User: The site on this bacterial mRNA interferase mixes positively charged lysines and arginine with hydrophobic side chains and exposed backbone. How does an antibody Fv complement such a surface?

The target is: MGMVVKRFDVFLVNLDPTVGSEIQKTRPCVVISPDEMNRYIATVIIAPMTTKGKQYPTRLVCQFQGKNGQLVLDQIRTVDKNRLVKKLGRISQDEQKMLLDILAEMFAE

The starting Fv is: VH: QITLKESGPTLVKPTQTLTLTCTFSGFSMADLSMMVSWIRQPPGKALEWLASIEGMDDKEYNPSLKSRLTVTKDTSKNQVVLTMTNMDPVDTATYYCAREFLVYFNYWGQGTLVTVSS VL: DIQMTQSPSSLSTSVGDRVTITCRASQDIIEVVAWYQQKPGKAPKLLIYDADTLHSGVASRFSGSGSGTDFTFTISSLQPEDVATYFCQQMVKSPATFGQGTKLEIK

Expert: It has to balance charge pairing, nonpolar contact and fit. All structures and outcomes here are computed predictions, not assay results. HC and LC mark the binder's heavy and light chains, each numbered sequentially rather than by an antibody scheme. The reference is the best design so far, initially the starting Fv.

User: LC E31 hydrogen-bonds to the side chain and backbone of target T26. Does E to S at position 31 lose or gain affinity?

Expert: Neither is predicted, so the reference stays. Serine only grazes T26, while LC D50 gains a salt bridge to target K25. The hydrogen bonds may be worth little, or the new bridge may compensate.

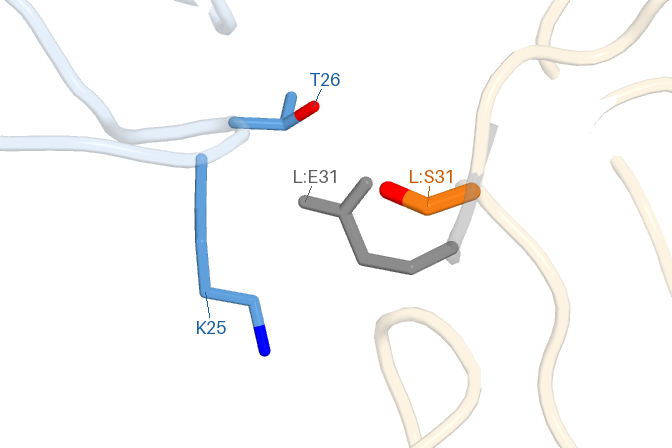
LC E to S at position 31, with the old side chain gray, the new one orange, and target K25 and T26 blue. Here and below, any dashes link polar atoms that lie close in one sampled model; a bond that most other predictions lack is treated as absent in the text.

User: Would you expect E to Y at LC position 31, replacing that same partner of target T26, to help engagement?

Expert: No, it should hinder engagement severely, and the reference stands. The mutant has no reliably modelled binding arrangement, so contacts cannot explain the loss. Since serine is tolerated, the ring's bulk is a plausible cause.

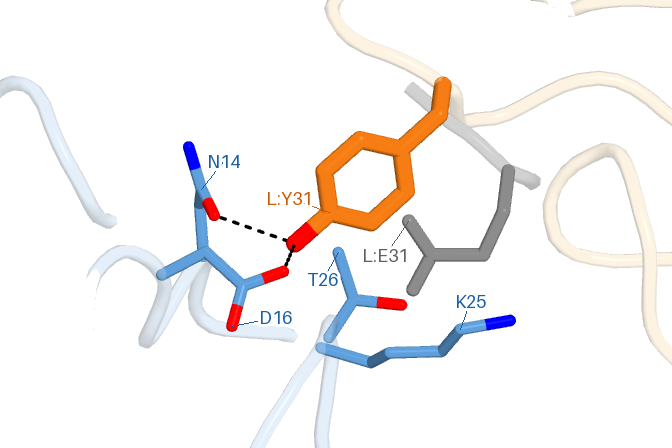
LC E to Y at position 31, with target N14, D16, K25 and T26.

User: HC D58 forms a salt bridge with target K87, and HC F101 rests against target K67. What affinity change is expected from D to L at position 58 together with F to V at position 101?

Expert: A large predicted decrease, so neither is kept. The binder cannot be placed on the target with confidence. Losing a charge pair, an aromatic contact or both could be responsible, but the effects cannot be separated.

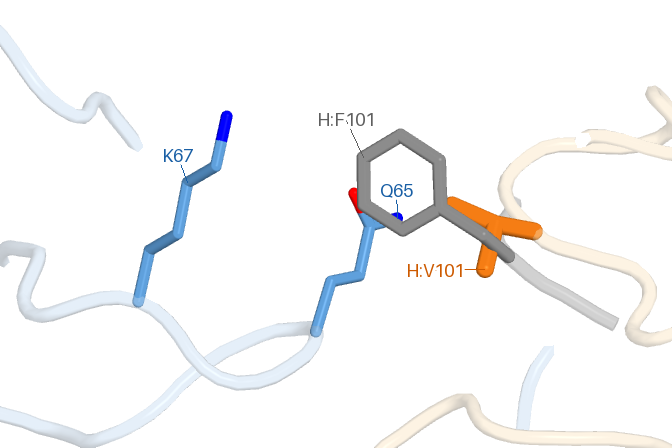
HC F to V at position 101, with target Q65 and K67.

User: LC V92 sits against target V85. Does V to A at position 92 lose or gain affinity?

Expert: The prediction shows neither gain nor loss, and valine stays. Alanine hardly reaches V85. Elsewhere, HC M35 picks up target L88 and LC V32 loses target T26. The V85 contact seems to contribute little.

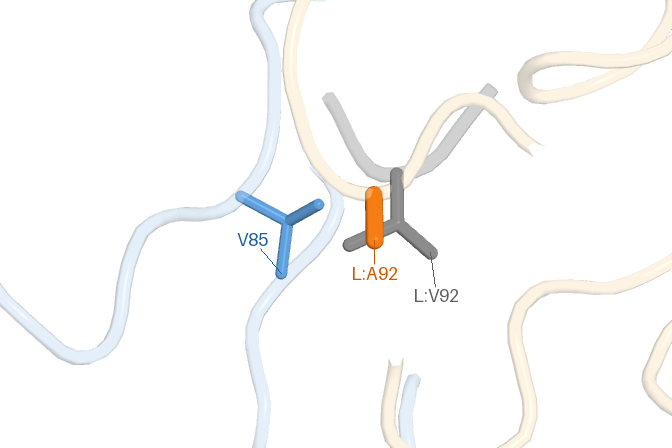
LC V to A at position 92, with target V85.

User: HC E54 makes a salt bridge with target K87. Would E to F at position 54 help the binder engage?

Expert: Yes, it is predicted to help, and this mutant becomes the reference. The ring lies along target K87, L88 and G89, and HC M35 gains contact with L88. Covering this strand, including the lysine's hydrocarbon stem, probably repays the lost charge pair, especially as HC D58 already offers K87 a partner.

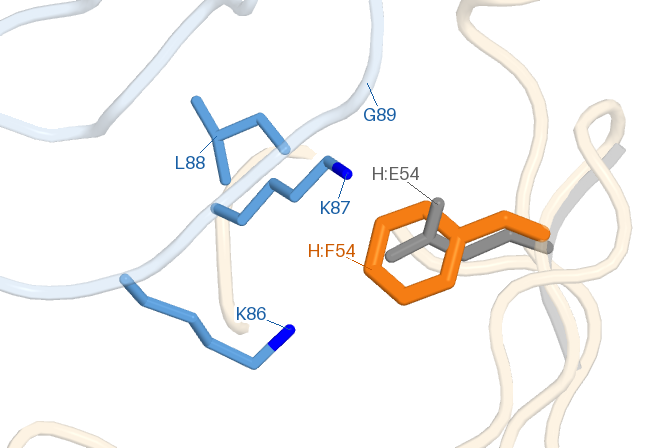
HC E to F at position 54, with target K86, K87, L88 and G89.

User: HC M56 leans on target R90. What is the expected affinity change for M to D at position 56?

Expert: A predicted increase, so HC D56 joins HC F54 in the reference. Aspartate keeps the R90 contact and adds a salt bridge to target K87. It also comes close to the like charge of target D9, but attraction to the basic residues apparently outweighs that repulsion.

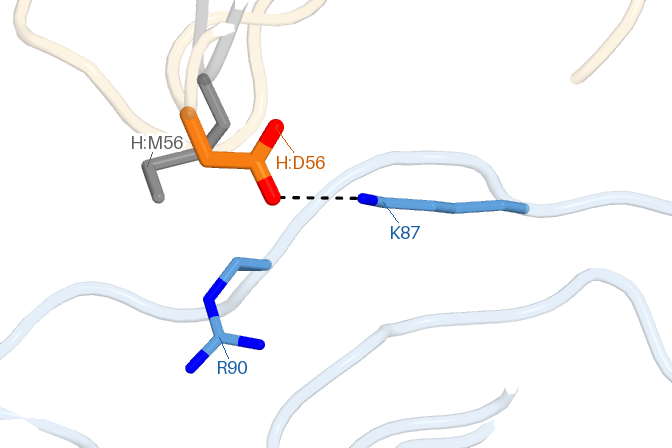
HC M to D at position 56, with target K87 and R90.

User: HC F54 now covers target K87, L88 and G89. Does F to V at position 54 gain or lose affinity against the reference?

Expert: It loses predicted affinity, so phenylalanine stays. Valine merely brushes G89, and LC V32 loses contact with target L12. Hydrophobic character alone seems insufficient here, and the side chain probably needs the ring's reach and breadth.

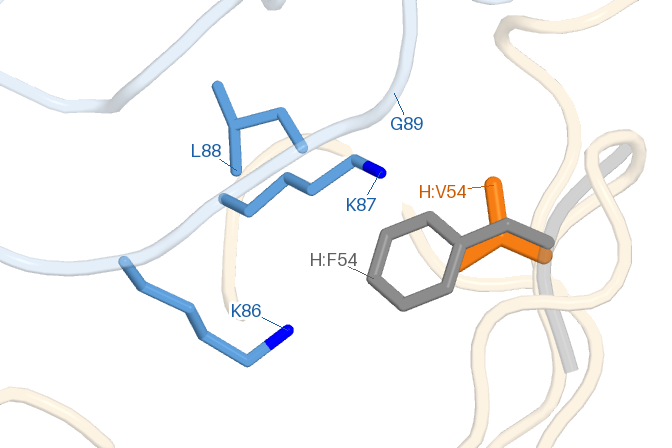
HC F to V at position 54, with target K86, K87, L88 and G89.

User: HC L102 touches target P28, and its backbone hydrogen-bonds to target Q65. Should L to N at position 102 help engagement?

Expert: No, modelled engagement seems unaffected, and the reference is unchanged. Asparagine gives up P28 but keeps the bond to Q65. This suggests that the main chain matters more here than leucine's nonpolar contact.

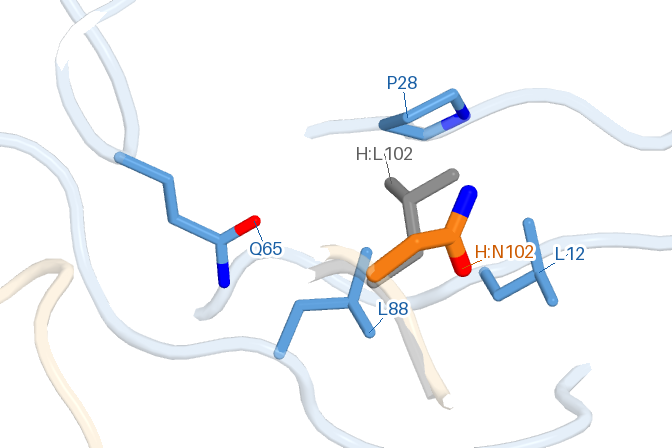
HC L to N at position 102, with target L12, P28, Q65 and L88.

User: HC L32 lies against target R90, and their backbones share a hydrogen bond. What affinity change is expected for L to G at position 32?

Expert: A computed decrease, so leucine stays. The backbone bond survives, but the side-chain contact with R90 disappears. That lost packing probably matters, and glycine may also make the loop more flexible and costlier to order.

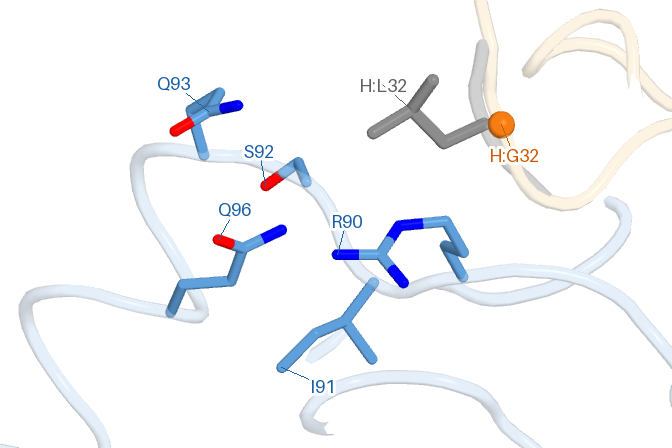
HC L to G at position 32, with target R90, I91, S92, Q93 and Q96.

User: HC D56 pairs with target K87 and touches target R90, close to target D9. Does D to E at position 56 lose or gain affinity?

Expert: It is predicted to lose affinity, and aspartate remains. Glutamate holds no lasting contact with the target. HC D58 gains packing against K87, but HC F54 loses target G89 and LC V32 loses target L12. With the charge unchanged, the extra methylene probably puts the carboxylate out of position.

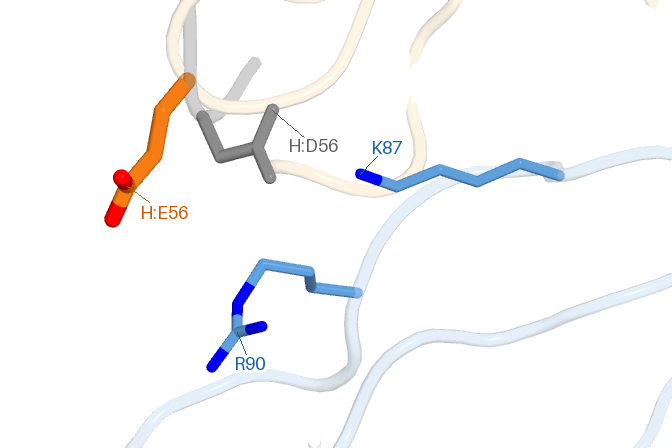
HC D to E at position 56, with target K87 and R90.

User: LC M91 rests on target K86. Would you expect M to H at position 91 to help engagement?

Expert: No, predicted engagement is about the same, so methionine stays. Histidine also lies against K86, although the salt bridge from HC E100 to that lysine is lost. Either side chain seems able to supply the contact.

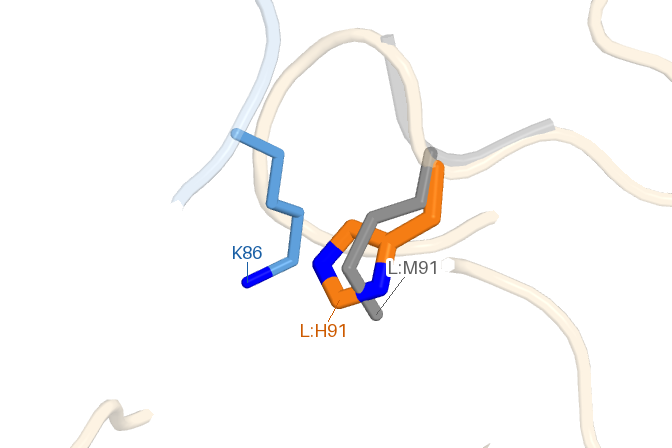
LC M to H at position 91, with target K86.

User: LC I30 contacts target N14. What is the expected affinity change for I to L at position 30?

Expert: None to speak of is predicted, and the reference holds. Leucine keeps N14 and also reaches target T26. The two isomers probably bury similar surface, so an added contact need not bring a benefit.

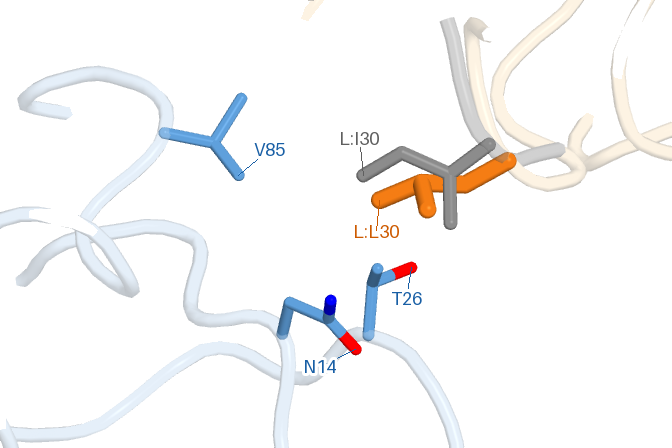
LC I to L at position 30, with target N14, T26 and V85.

User: Does E to N at LC position 31, where glutamate hydrogen-bonds to target T26, lose or gain affinity?

Expert: Neither, as modelled, so glutamate stays. Asparagine only skims target Q24 and T26. Taken with serine and tyrosine, this suggests that the hydrogen bonds are dispensable but a bulky ring is poorly accommodated.

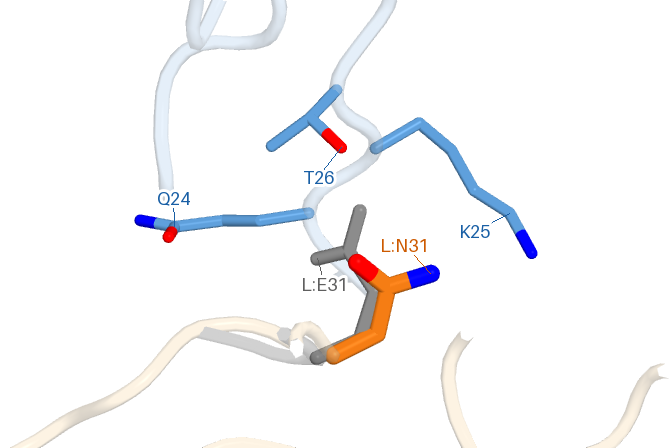
LC E to N at position 31, with target Q24, K25 and T26.

User: HC S33 nestles against target F64 and Q65. It hydrogen-bonds to the backbone of Q65, while its own backbone bonds to Q65 and to the backbone of target R90. Would S to H at position 33 help engagement?

Expert: No, it is predicted to hinder engagement greatly, and serine stays. Histidine keeps the F64 and Q65 contacts and adds a bond to the backbone of target Q63. However, the R90 backbone bond goes, and LC V32 loses target L12. The larger side chain probably pushes the loop away from the R90 strand.

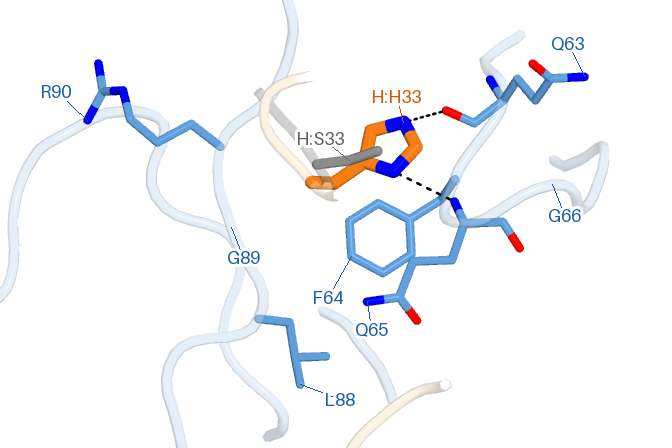
HC S to H at position 33, with target Q63, F64, Q65 and R90 among the residues drawn.

User: HC M35 touches target L88, while LC S94 has no persistent target contact. What affinity change is expected from M to V at HC position 35 with S to L at LC position 94?

Expert: A predicted increase, and both substitutions enter the reference. Valine scarcely meets L88, leucine settles against target K86, and HC E100 loses its salt bridge to K86. New packing along the lysine's stem may explain the gain, but neither substitution appears alone, so neither can take the credit.

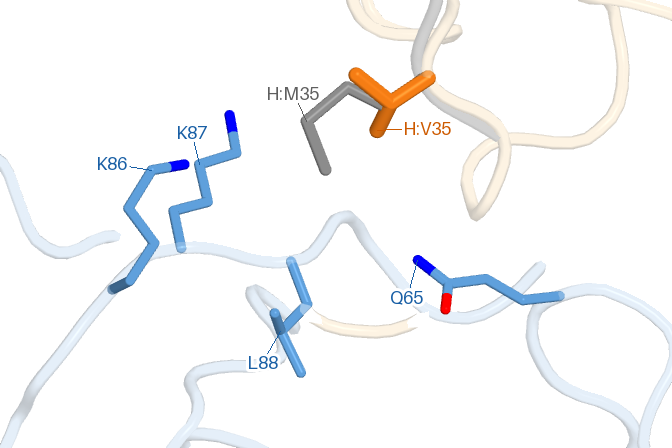
HC M to V at position 35, with target Q65, K86, K87 and L88.

User: Which design comes out best overall?

Expert: The one carrying HC V35, HC F54, HC D56 and LC L94. It is predicted to bind far better than the starting Fv, with a confidently modelled interface.

Its sequence is: VH: QITLKESGPTLVKPTQTLTLTCTFSGFSMADLSMVVSWIRQPPGKALEWLASIFGDDDKEYNPSLKSRLTVTKDTSKNQVVLTMTNMDPVDTATYYCAREFLVYFNYWGQGTLVTVSS VL: DIQMTQSPSSLSTSVGDRVTITCRASQDIIEVVAWYQQKPGKAPKLLIYDADTLHSGVASRFSGSGSGTDFTFTISSLQPEDVATYFCQQMVKLPATFGQGTKLEIK

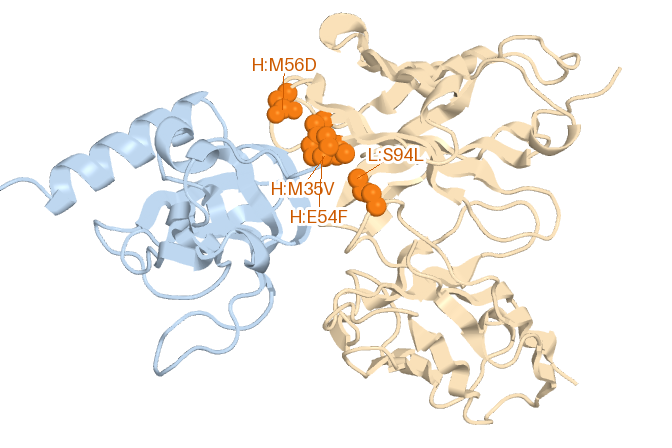
The whole final complex, with the target pale blue, the binder pale orange and the side chains that differ from the start as orange spheres.

User: What does this target want from a binder?

Expert: The predictions favor covering the target strand from K86 to R90 with nonpolar side chains and well-placed acids. That means a broad ring at HC 54, a short acid at HC 56 and leucine at HC 32. A small serine at HC 33 suits the backbone bonding to target Q65 and R90. HC V35 and LC L94 are favored as a pair, as is keeping HC D58 and HC F101. HC E60 and HC V103 also meet target K86, though their importance is untested.

LC 30, 91 and 92 and HC 102 tolerate the substitutions tried, and LC 31 accepts smaller polar residues. The predictions disfavor bulky rings at HC 33 or LC 31, glycine at HC 32, valine at HC 54, a longer acid at HC 56, and removing the HC 58 charge together with the HC 101 ring.